Q: What is the target, and where does the binder sit on it?

A: It is a bacterial CoA-binding domain-containing protein, possibly just one domain of it. The site combines helix, strand and loop residues, and a 65-residue minibinder meets it mainly with two helices.

Q: Here is the target sequence: MENVAVVGASPNQDRYSNKAIRMLTEYKHTPIPVAPKHKEIEGKKVYQALEDIPEKIDTVTLYLGPARQKSIIKDIIKLAPKRIIFNPGTENKNVYDQFKQAGIDVVEACTLVLLKTNQY

And here is the starting binder: MARLLARVIVEQFPPGRFDYIANMLARHYPKQLRNRNPGGTDAEEFRLFEELAREVKREIRKLTQ

Backbone model:
Amino acid sequence: MENVAVVGASPNQDRYSNKAIRMLTEYKHTPIPVAPKHKEIEGKKVYQALEDIPEKIDTVTLYLGPARQKSIIKDIIKLAPKRIIFNPGTENKNVYDQFKQAGIDVVEACTLVLLKTNQY
Amino acid sequence: MARLLARVIVEQFPPGRFDYIANMLARHYPKQLRNRNPGGTDAEEFRLFEELAREVKREIRKLTQ
């Protein structure tokens, strides 16, 4: 049971970030959507900034391409999750050492597949 | 494990992404195993990656024939 920041969340149910919110809920985790727009996604409050999240975050799962990640790296490090998951298309090898040096486990994988295969 | 990964990959991704996702996940599992058992070597991790990747792709082909 984890608090999971879903960064790059979308209200579009065809998007992988939306599927992740629904599946994390199904698997008894607490997804916390993070996006620049929207007040609510899948019945959950959306935060526009990571620093506004009141809960302690165990895992950050990224659904943002590398170009859009640049502005949030320091914020993720401040959030101090146990783990960050770079989903397909979000890989950004240039930043991995920063996370590792901060004690954050870096995972290149697909959150949906980890959940469905009981490898989460 | 290969069969389960293949089923989930085919279910969740379009065909053009199959090899990429298969390799990504095949790389992930041996790395996690080695993190839990630091006595392993790079060569052993790479062999496990290659075997799992090959098996996942073979299982994907069976599902998409």
């Amino acid at each position: 049971m984890e608090n999971v920041a879903v960064v790059g969340a979308s209200p579009n149910q065809d998007r992988y970030s939306n599927k992740a919110i629904r599946m994390l809920t199904e698997y008894k985790h607490t997804p916390i959507p993070v996006a620049p727009k929207h007040k609510e996604i899948e019945g959950k409050k959306v935060y526009q900034a990571l620093e506004d999240i009141p809960e302690k975050i165990d895992t950050v799962t990224l659904y943002l391409g590398p170009a859009r990640q640049k502005s949030i790296i320091k914020d993720i490090i401040k959030l101090a999750p146990k783990r960050i998951i770079f989903n397909p298309g979000t890989e950004n090898k240039n930043v991995y050492d920063q996370f590792k040096q901060a004690g954050i486990d870096v995972v290149e994988a697909c959150t949906l597949v980890l959940l469905k295969t009981n490898q989460y | 494990m290969a069969r389960l990964l293949a089923r989930v990959i085919v279910e969740q991704f379009p065909p053009g992404r199959f090899d990429y996702i298969a390799n990504m996940l095949a790389r992930h599992y041996p790395k996690q195993l080695r993190n839990r058992n630091p006595g392993g070597t790079d060569a052993e991790e790479f062999r496990l990656f290659e075997e799992l990747a090959r098996e996942v792709k073979r299982e994907i082909r069976k599902l998409t024939q």

How are its variants judged?

A: All structures and effects on binding are computed predictions, not measurements. Each variant is compared with the template, the best design so far, on which its substitution is made.

Q: What does M24F do in the binder's second helix?

A: It is predicted to impair binding, so methionine stays. M24 lies against the target's P88, E91, E108 and A109. A rigid ring may fit there less well than a flexible chain, but the variant cannot be placed reliably, so its contacts are unknown.

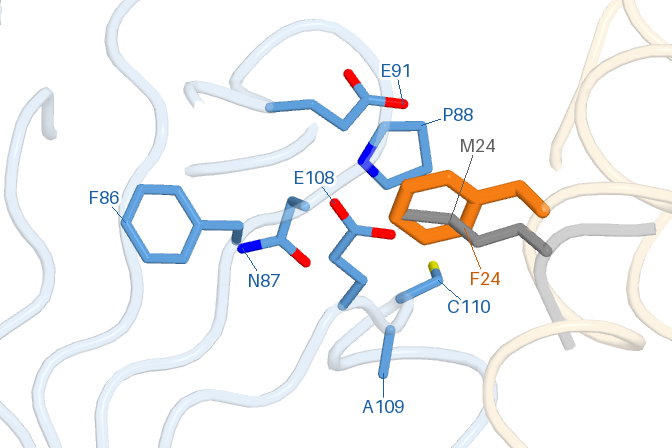
M24F near target P88, E91, E108 and A109, with the old side chain gray, the new one orange and target residues blue. The close-ups each come from a single predicted structure, whose polar contacts are dashed; the text counts only contacts that most of the models share.

Q: And Q12I, in the first helix?

A: That is a large predicted gain, and the variant becomes the template. Glutamine touches target K116 and makes a backbone hydrogen bond to target Y16. Isoleucine keeps both and adds packing against the target's Y16, L112 and V113, while binder V8 picks up target T117. This largely nonpolar patch probably suits a branched hydrocarbon better than a polar amide.

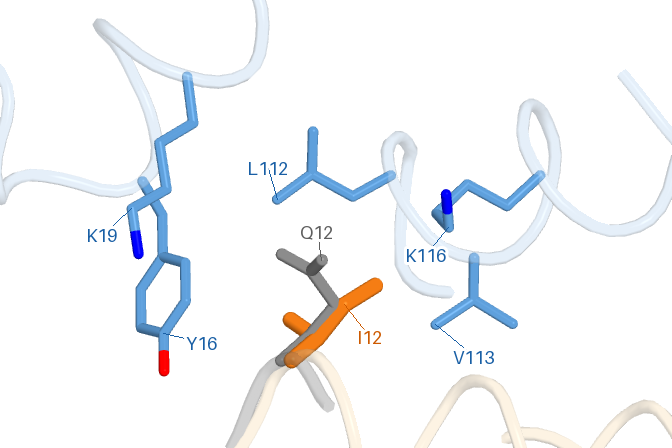
Q12I with target Y16, L112, V113 and K116.

Q: What about valine at position 24, M24V?

A: It is predicted to diminish binding and is set aside. Of methionine's four target partners, valine reaches only A109, apparently being too short for the rest. Two hydrogen bonds also disappear, from binder I12 to target Y16 and from binder Y29 to target T117.

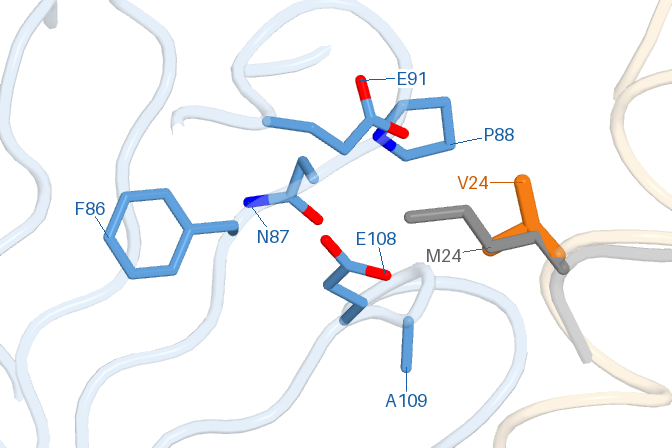
M24V among target P88, E91, E108 and A109.

Q: How does L25V fare, one residue along?

A: It is a predicted loss, so the template stands. Leucine touches target A109 and V113, valine only V113. Binder H28 gains target L114, but binder I12 loses target V113, binder M24 loses target E91, and binder Y29 loses its hydrogen bond. The shorter side chain may unsettle the surrounding fit.

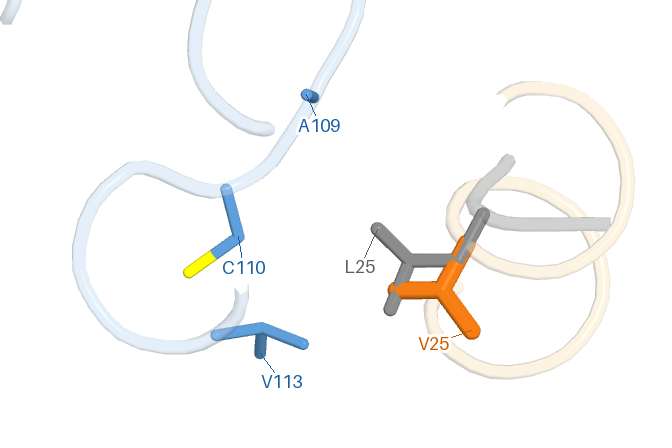
L25V beside target A109, C110 and V113.

Q: What happens with N35R, further down the second helix?

A: This substitution is predicted to stabilize the complex and is carried forward. Asparagine has no lasting contact with the target, whereas arginine forms a salt bridge with target D105. Its length and positive charge plausibly extend the interface to this acidic strand residue.

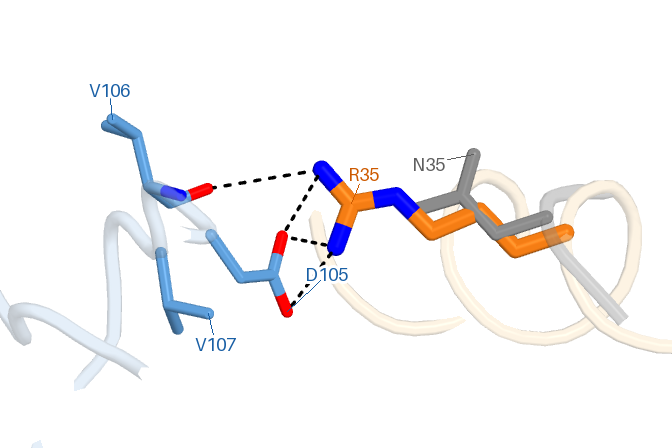
N35R with target D105, V106 and V107.

Q: And F13N, in the loop after the binder's first helix?

A: It is predicted to be harmful, and phenylalanine is kept. The ring rests against target Y16 and C110, while asparagine only grazes Y16 and V113. A small amide probably cannot replace that broad nonpolar surface.

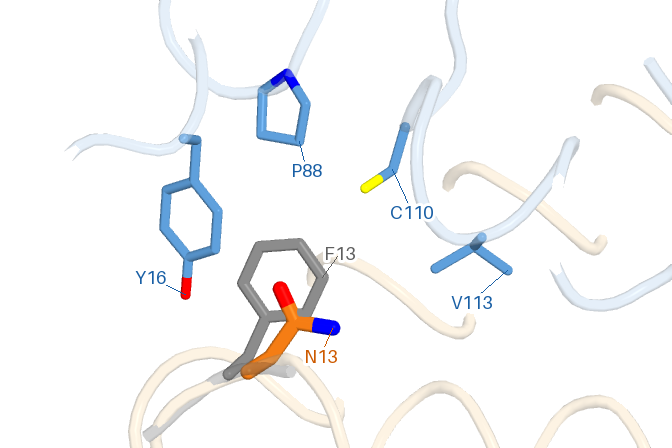
F13N near target Y16, C110 and V113.

Q: What does R35P do?

A: It brings a large predicted loss, so arginine remains. The salt bridge to target D105 goes, and proline makes no stable contact in its place. Proline also lacks the backbone NH used in helical hydrogen bonding, so it may distort the second helix.

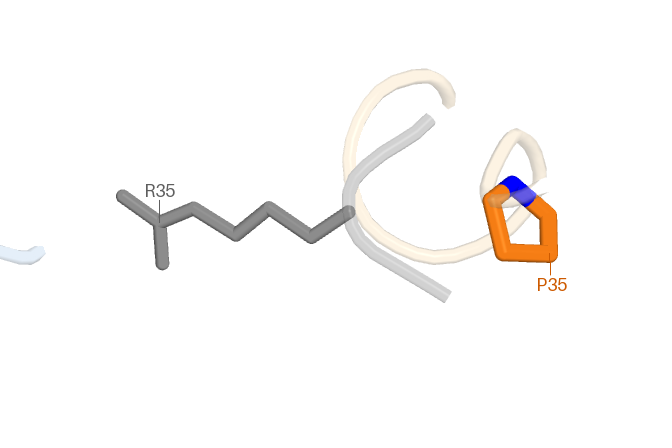
R35P, with the old binder laid onto the new pose and no target residue near enough to draw.

Q: How about R17K, early in the second helix?

A: It is predicted to be harmless but no help, leaving the template as it is. Arginine merely brushes target P88 and G89, and lysine has no consistent partner, so there seems little to lose.

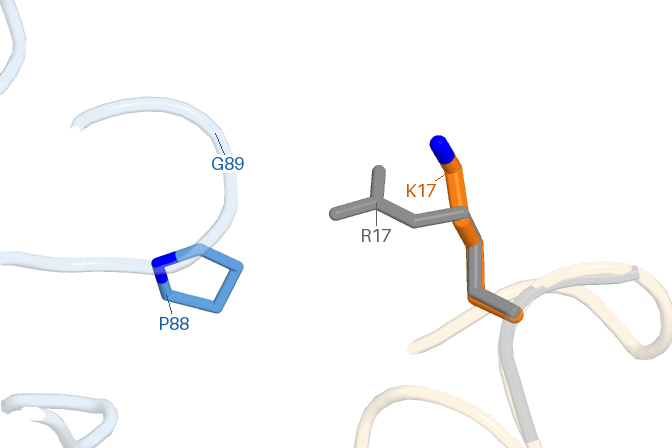
R17K beside target P88 and G89.

Q: What comes of histidine at position 25, L25H?

A: It is predicted to boost binding greatly, making this variant the template. Histidine keeps leucine's contacts with target A109 and V113, adds C110 and L114, and hydrogen bonds to the backbone of C110. Elsewhere, binder M1 gains target Q119, while binder Y29 loses its contact with Q119 and its hydrogen bond to target T117. The flat, polar ring seems to fill this spot more completely.

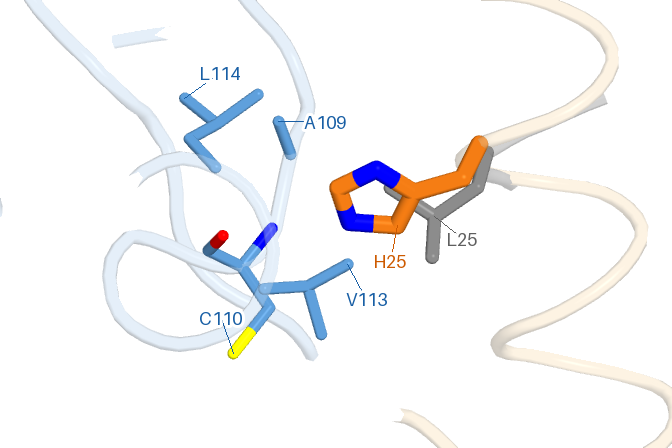
L25H with target A109, C110, V113 and L114.

Q: What does M24V do on this template?

A: Here it is predicted to be neutral, and methionine is retained. Valine again touches only target A109, giving up P88 and E108. The same substitution is a predicted loss on the earlier template, so perhaps the since-added H25 and R35 make the interface less dependent on position 24.

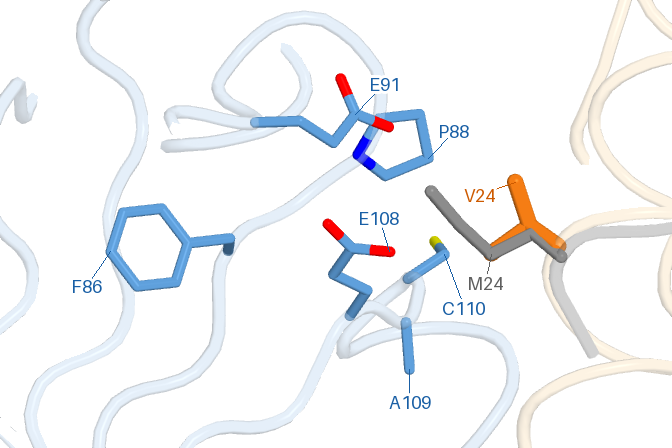
M24V near target P88, E108 and A109.

Q: And Y20R, also in the second helix?

A: Predicted binding hardly changes, so tyrosine stays. It lies against target P88 and hydrogen bonds to target E91 and the backbone of G89. Arginine trades all this for a salt bridge with E91, which might compensate, or the position might matter little.

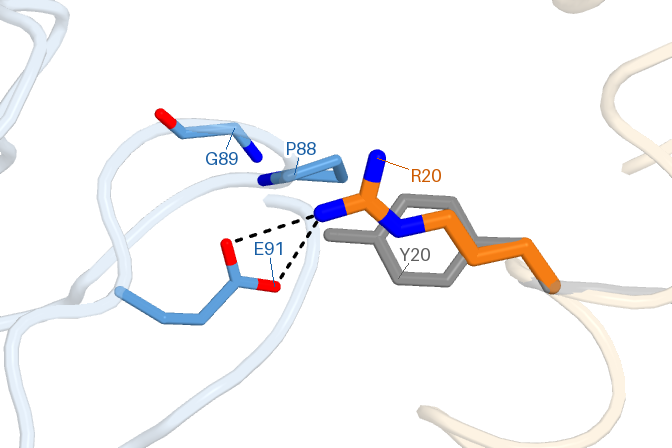
Y20R beside target P88, G89 and E91.

Q: How does E11D fare in the first helix?

A: It is predicted to be harmless, though it is not adopted. Glutamate forms a salt bridge with target K116, and aspartate, one carbon shorter, holds no steady contact. That ion pair appears dispensable.

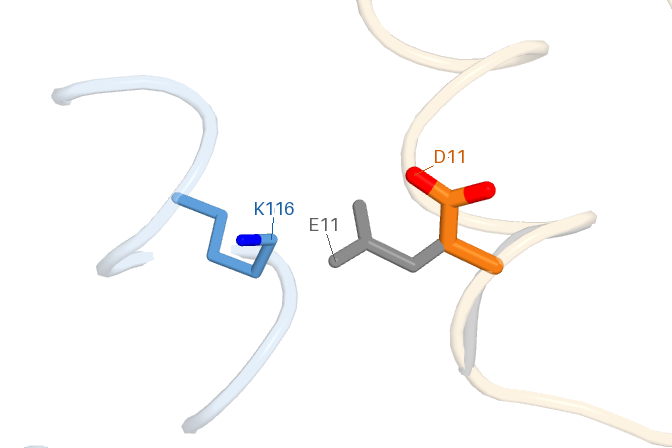
E11D with target K116.

Q: What about L4T, near the start of that helix?

A: There is no clear predicted gain or loss, and leucine remains. Both side chains touch target T117, and binder Y29 regains target Q119 in the variant. A smaller, more polar residue seems sufficient here.

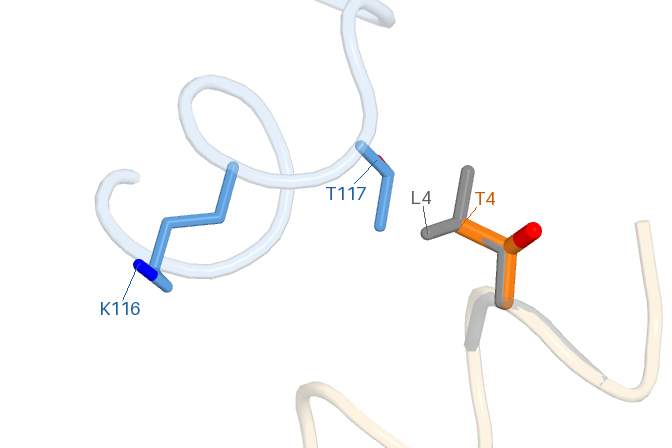
L4T near target K116 and T117.

Q: What if Y20A removes the tyrosine ring?

A: That is predicted to be neutral, so the template is unchanged. Alanine keeps none of the contacts with target P88, G89 and E91. Together with Y20R, this suggests that they contribute little on this template, hydrogen bonds included.

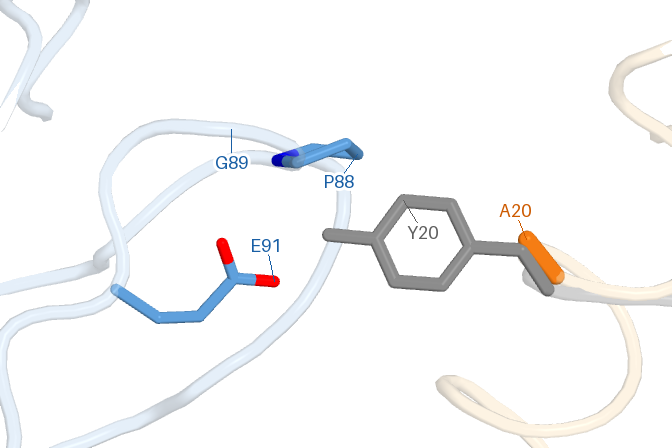
Y20A with target P88, G89 and E91.

Q: And its neighbor, I21V?

A: Predicted binding stays about level, and isoleucine is kept. It sits against target P88, whereas valine only skims P88 and V113. Close packing by this residue is apparently not essential.

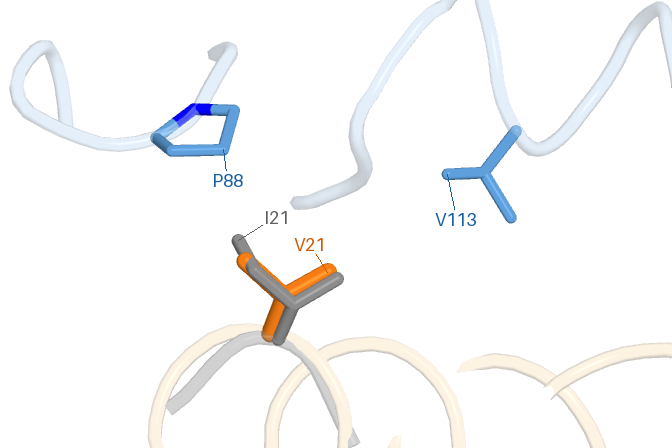
I21V beside target P88 and V113.

Q: What is the effect of R35Y?

A: It is predicted to be harmless, with no advantage to carry forward. In this template arginine has only a slight touch on target D105, V106 and V107, without its earlier salt bridge. That may be why tyrosine, which finds no regular partner, does as well.

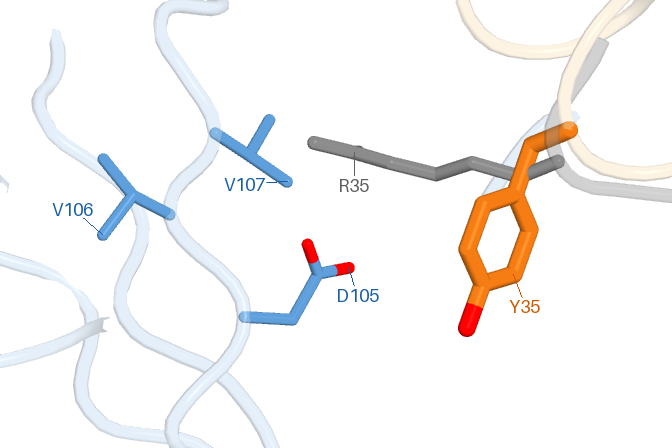
R35Y near target D105, V106 and V107.

Q: How does H25M compare?

A: It is predicted to leave binding much the same, so histidine stays. Methionine touches the same target residues, A109, C110, V113 and L114, without the hydrogen bond. Covering all four therefore seems to matter more than that bond, which also fits the poorer showing of leucine and valine.

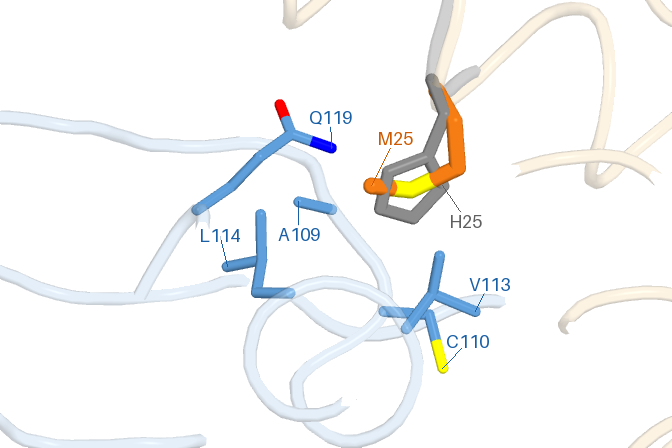
H25M with target A109, C110, V113 and L114.

Q: Which design is best overall?

A: The one combining Q12I, L25H and N35R, a large predicted gain over the start, with a confidently modelled interface. Its sequence is: MARLLARVIVEIFPPGRFDYIANMHARHYPKQLRRRNPGGTDAEEFRLFEELAREVKREIRKLTQ

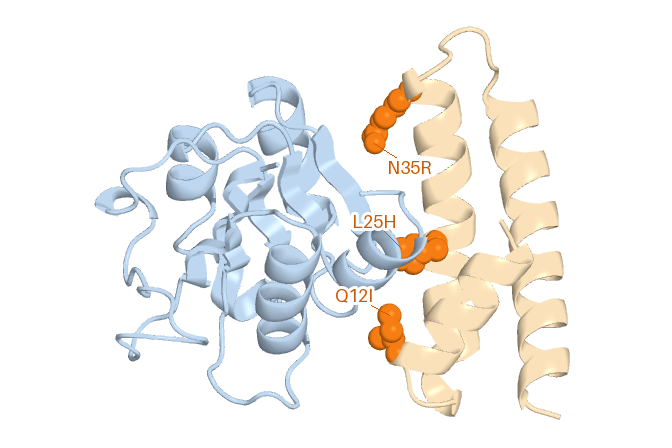
The whole final complex, target pale blue and binder pale orange, with the side chains changed by Q12I, L25H and N35R as orange spheres.

Q: So what does this target want from a binder?

A: The predictions favor close packing around the target's Y16 and its stretch from A109 to K116. On the binder, that means a nonpolar side chain such as isoleucine at 12, a large one such as phenylalanine at 13, and histidine or methionine at 25 to span target A109, C110, V113 and L114. Methionine is the safest choice at 24, and arginine at 35 is favored when it can pair with target D105, though each can be replaced once H25 is present.

They disfavor proline at binder position 35, asparagine at 13, valine at 25 and phenylalanine at 24, along with valine at 24 in a less developed interface. Binder positions 4, 11, 17, 20 and 21 tolerate the individual substitutions tried, even where a modelled salt bridge or hydrogen bond is lost.